Q: The target is a DUF2383 domain-containing protein from Chitinophaga.

Target sequence: MIMYTDLVSTLNDLVRVNNDRSAGYATAAGQTDEPGLQHIFQSMADQSREYAFELNRLLKDMGSEEEVDTSLGGDLYRTWMDLKADFTANSDTSILASCEYGEDVTLRVYNMALTNEIEIPQHVLDVITRQYGELKLSHDRIKKHRDLNKAIK

Starting binder: MLTEEEVLSMELTDASIDEMFDILIEIAREATDDPEILARVIAKLRRLAELFKKYRTPGNNRYLKILWLAQRDWLEEQARKNREAKQ

A: Every structure and outcome described here is a computed prediction rather than a measurement.

Q: The first round is Val41→Tyr, in the binder's third helix. The valine rests against the target's Leu83 and Phe87. What happens?

A: The result is a predicted loss, so the starting design remains the parent sequence. Tyrosine touches the same two residues, but the binder's Trp74 loses the target's Trp80, and its Leu75 loses Phe87. The ring may crowd its neighbours.

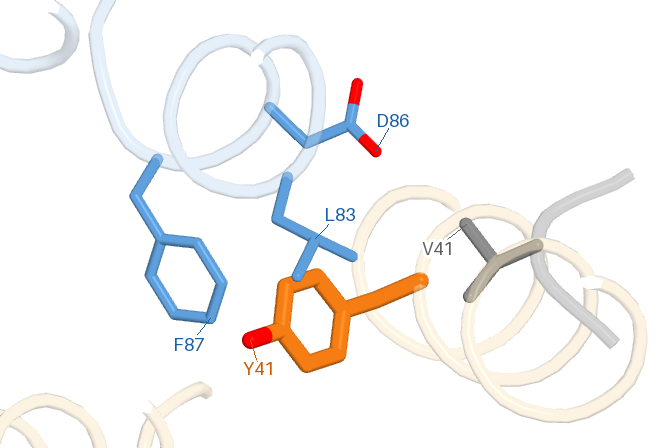
Val41→Tyr beside the target's Leu83, Asp86 and Phe87, with the old side chain gray, the new one orange and target residues blue. Throughout, dashed lines are the polar contacts of just the one model drawn; a bond that most other predictions lack is treated as absent in the text.

Q: In the fourth helix, Tyr63 lies against the target's Arg16, Val17, Asp20 and Leu72, and hydrogen-bonds to Asp20. How does Tyr63→Gln fare?

A: It is dropped as a predicted loss. Glutamine hydrogen-bonds to Arg16 and keeps Leu72, but gives up Val17 and Asp20. This site seems to need the ring's breadth and the hydroxyl's reach.

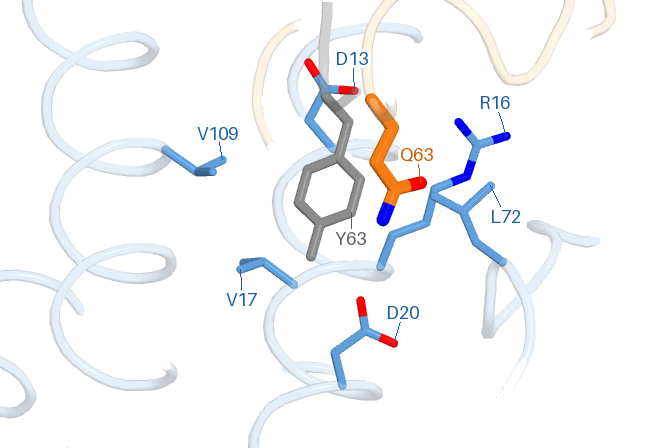
Tyr63→Gln near the target's Arg16, Val17, Asp20 and Leu72.

Q: Arg40, in the third helix, forms a salt bridge with the target's Asp86. What about Arg40→Gln?

A: The prediction is essentially unchanged, and the parent sequence keeps arginine. Glutamine only grazes Asp86, so this bridge appears dispensable, perhaps because the binder's Lys44 also pairs with that aspartate.

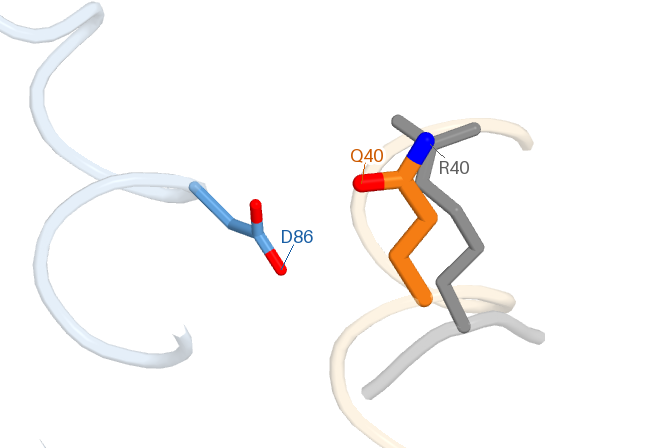
Arg40→Gln beside the target's Asp86.

Q: Further along that helix, Leu51 touches the target's Asp75 and Leu76. What does Leu51→Phe do?

A: It brings a predicted loss and is not kept. Phenylalanine holds Leu76 but not Asp75, and the binder's Lys54 and Tyr55 also lose contacts with Asp75. A rigid ring may fit poorly at this partly polar edge.

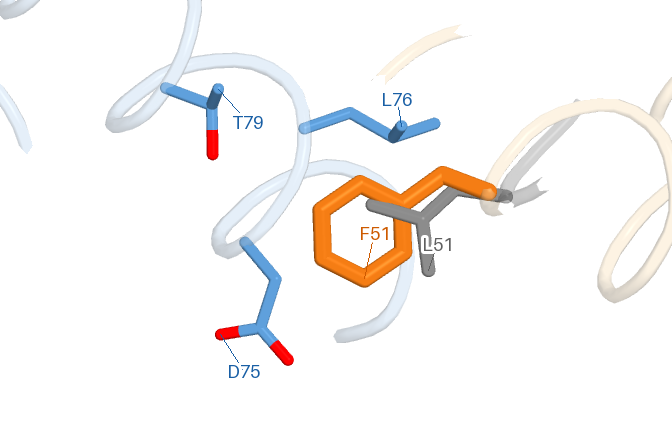
Leu51→Phe near the target's Asp75, Leu76 and Thr79.

Q: Leu67, in the fourth helix, only brushes the target's Leu72, Leu76 and Val105. And Leu67→Met?

A: This is a predicted gain, and Met67 enters the parent sequence. Methionine settles against the target's Tyr77 and Trp80, and its backbone hydrogen-bonds to Tyr101. The longer, unbranched side chain probably reaches aromatic surface that leucine cannot.

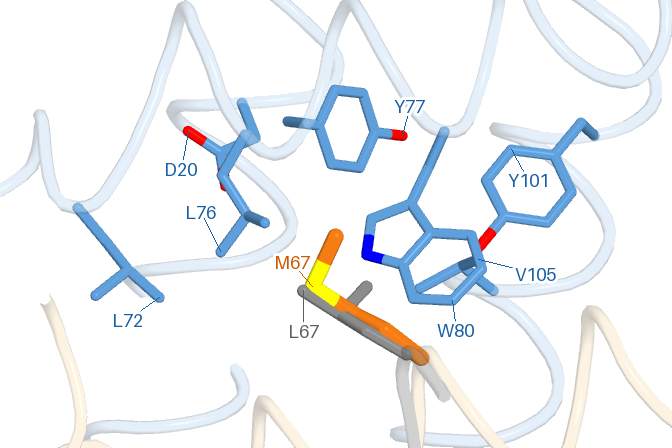
Leu67→Met among the target's Leu72, Leu76, Tyr77, Trp80, Tyr101 and Val105.

Q: A turn away, Ala70 now makes light contact with the target's Tyr101, Val105 and Arg108. What comes of Ala70→Val?

A: No clear change is predicted, so alanine stays. Valine presses against all three and Asp104 as well, but the fuller contact brings no evident benefit here.

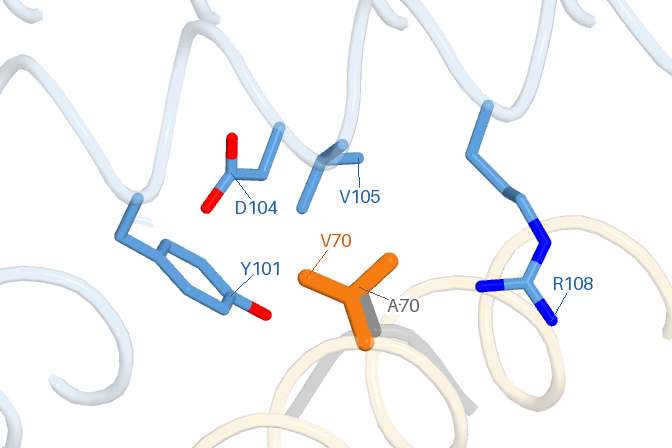
Ala70→Val facing the target's Tyr101, Asp104, Val105 and Arg108.

Q: Val41 still sits on the target's Leu83 and Phe87. How does Val41→Tyr do with Met67 present?

A: Again it is a predicted loss, and valine stays. Tyrosine keeps both partners, and this time no neighbouring contacts disappear. Its bulk remains a suspect, but the contacts do not explain the result.

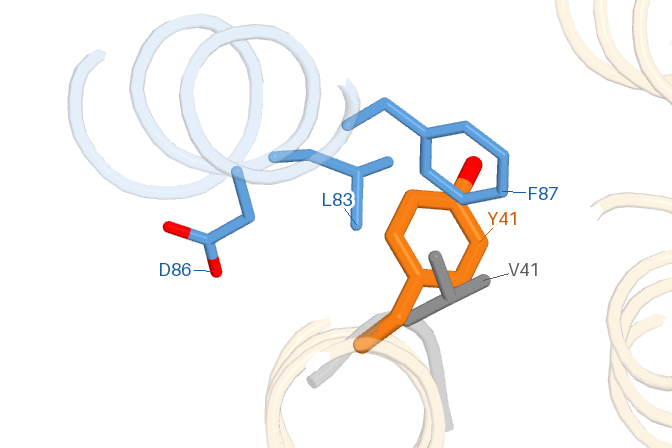
Val41→Tyr near the target's Leu83, Asp86 and Phe87.

Q: This round pairs Arg56→Leu with Ala70→Val. Arg56 is in a binder loop, with no lasting target contact, while Ala70 skims the target's Tyr101, Val105 and Arg108. What is the outcome?

A: Together they give a predicted gain, and both join the parent sequence. Val70 again meets those three residues and Asp104, while Leu56 has no stable partner on the target. Since valine alone changed little, the benefit may depend on the pairing, perhaps through the loop's shape.

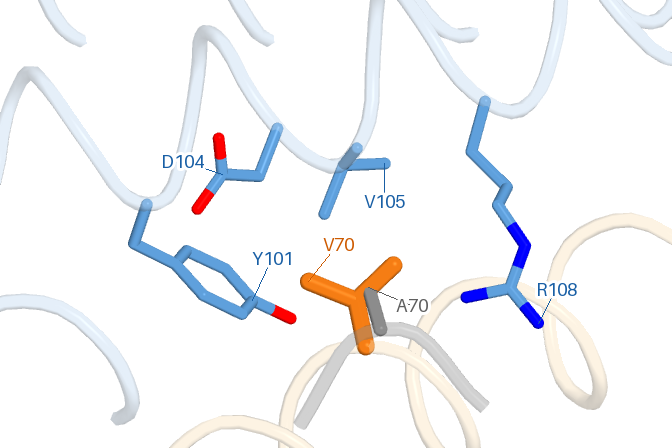
Ala70→Val beside the target's Tyr101, Asp104, Val105 and Arg108.

Q: Val70 now contacts the target's Tyr101, Asp104, Val105 and Arg108. What if Val70→Ala is made, leaving Leu56 in place?

A: A large predicted loss follows, so valine is retained. Alanine keeps only Tyr101. Leu56 is therefore not enough by itself, and alongside it the valine's extra packing appears to matter greatly.

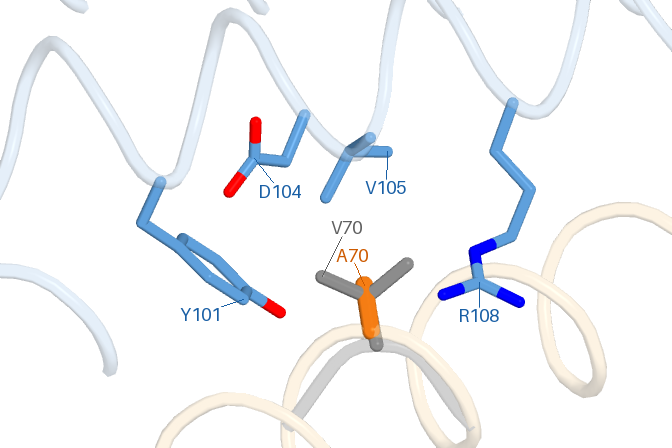
Val70→Ala opposite the target's Tyr101, Asp104, Val105 and Arg108.

Q: With the valine on that same patch, how does Val70→Tyr compare?

A: It is set aside as a predicted loss. Tyrosine adds a hydrogen bond to the target's Asp104 but leaves Arg108, and the binder's Met67 loses its backbone bond to Tyr101. The site seems to suit something larger than alanine yet still compact.

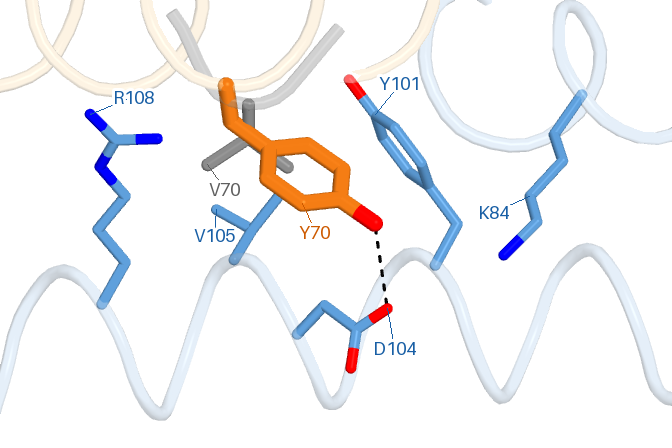
Val70→Tyr near the target's Lys84, Tyr101, Asp104, Val105 and Arg108.

Q: The binder's Tyr63 currently covers the target's Arg16, Val17, Asp20 and Val109, still hydrogen-bonded to Asp20. What does Tyr63→Asp give?

A: The predicted loss is large, and tyrosine stays. Aspartate gives up all those contacts, touching Leu72 and Asp13 instead. Like glutamine it lacks the ring, and its negative charge beside Asp13 probably adds repulsion.

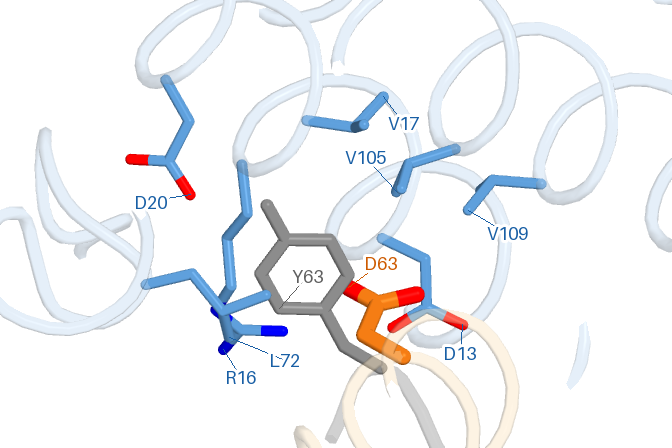
Tyr63→Asp near the target's Asp13, Arg16, Val17, Asp20, Leu72 and Val109.

Q: Back in the third helix, Leu51 rests on the target's Asp75 and Leu76. What about Leu51→Lys?

A: The two are predicted to be about level, and leucine remains. Lysine keeps both contacts, adding a salt bridge to Asp75 and a hydrogen bond to Thr79. Meanwhile the binder's Phe21 and Leu48 lose the target's Trp80, which may offset the new bonds. A flexible chain seems better tolerated here than a ring.

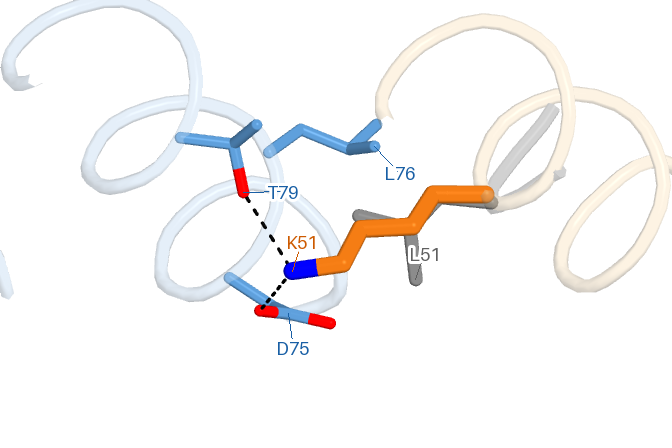
Leu51→Lys beside the target's Asp75, Leu76 and Thr79.

Q: Leu64, in the fourth helix, leans on the target's Leu72. How does Leu64→Arg turn out?

A: It comes out as a predicted loss and is discarded. Arginine hardly reaches Leu72 or Leu76, and the binder's Gly59 and Asn60 lose contact with the target's Arg16. A charge likely suits these leucines poorly and may unsettle the nearby loop.

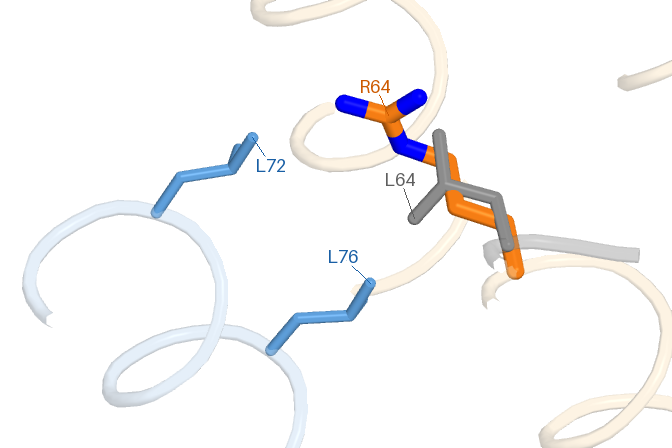
Leu64→Arg near the target's Leu72 and Leu76.

Q: Val41 touches the target's Leu83 and Phe87. What is the effect of Val41→Leu?

A: Valine stays, because the mutation is a predicted loss. Leucine keeps Phe87 but loses Leu83, and the binder's Ala31 and Thr32 come away from Phe87. With the tyrosine results, this suggests there is little room beyond valine's size.

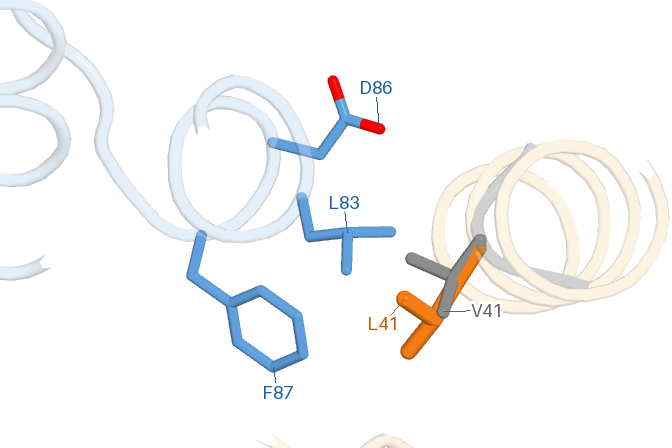
Val41→Leu beside the target's Leu83, Asp86 and Phe87.

Q: Nearby, Lys44 lies along the target's Thr79, Asp82 and Leu83 and forms a salt bridge with Asp86. What happens with Lys44→Leu?

A: The parent sequence takes it up as a predicted gain. The bridge goes, but leucine keeps the other three contacts. Elsewhere, the binder's Tyr63 and Gln71 gain hydrogen bonds to the target's Tyr77 and Tyr101, respectively. Nonpolar packing may be worth more here than the charge, especially with Arg40 still available to Asp86.

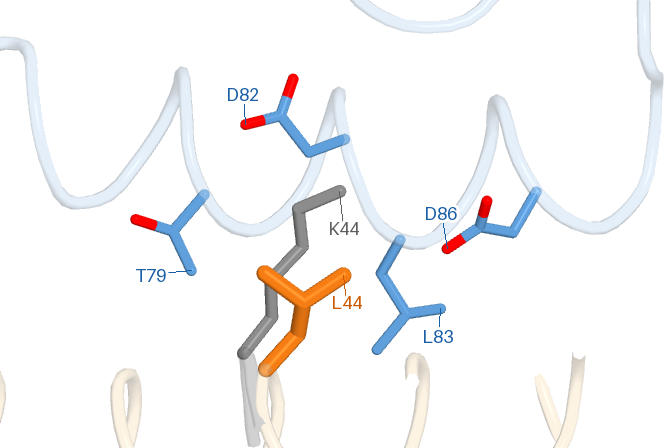
Lys44→Leu near the target's Thr79, Asp82, Leu83 and Asp86.

Q: Gly59, in the loop before the fourth helix, hydrogen-bonds through its backbone to the target's Arg16. How does Gly59→Arg fare?

A: It produces a large predicted loss, and glycine remains. Arginine keeps the backbone bond and adds a salt bridge to the target's Glu67, but the binder's Leu48 loses Leu76 and its Tyr63 loses the bond to Tyr77. The loop may need glycine's backbone freedom, though the contacts leave the cause uncertain.

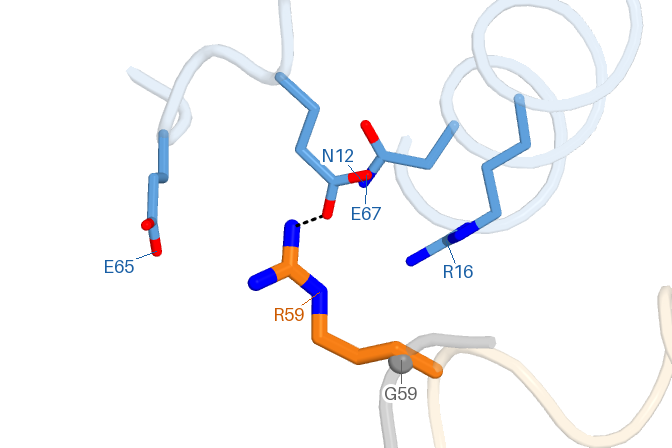
Gly59→Arg near the target's Asn12, Arg16, Glu65 and Glu67.

Q: Which design is best overall?

A: The one carrying Lys44→Leu, Arg56→Leu, Leu67→Met and Ala70→Val. It is a large predicted gain over the start, and its interface is modelled with confidence.

Final binder: MLTEEEVLSMELTDASIDEMFDILIEIAREATDDPEILARVIALLRRLAELFKKYLTPGNNRYLKIMWLVQRDWLEEQARKNREAKQ

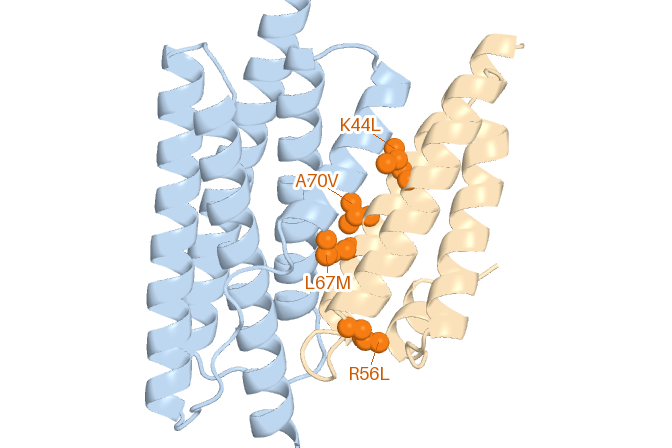
The final complex, with the target pale blue, the binder pale orange and side chains that differ from the start as orange spheres.

Q: What does this target want from a binder?

A: The predictions favor closely fitted, largely nonpolar side chains on the third and fourth helices. In the third, that means a small valine at 41 against the target's Leu83 and Phe87, and leucine at 44 over Thr79 and Leu83. Position 51 accepts leucine or lysine.

In the fourth, they favor tyrosine at 63, spanning the target's Arg16 and Val17 and bonding to Asp20, with leucine beside it at 64. Flexible methionine at 67 reaches the target's aromatic surface around Tyr77, and compact valine at 70 fits Tyr101 and Val105. That valine works best with leucine at 56, in a loop that keeps glycine at 59.

They disfavor extra bulk at 41, aromatic rings at 51 or 70, shorter polar or acidic residues at 63, and arginine at 59 or 64. An added salt bridge is no assurance of better predicted binding, and shape appears to count for more on this surface.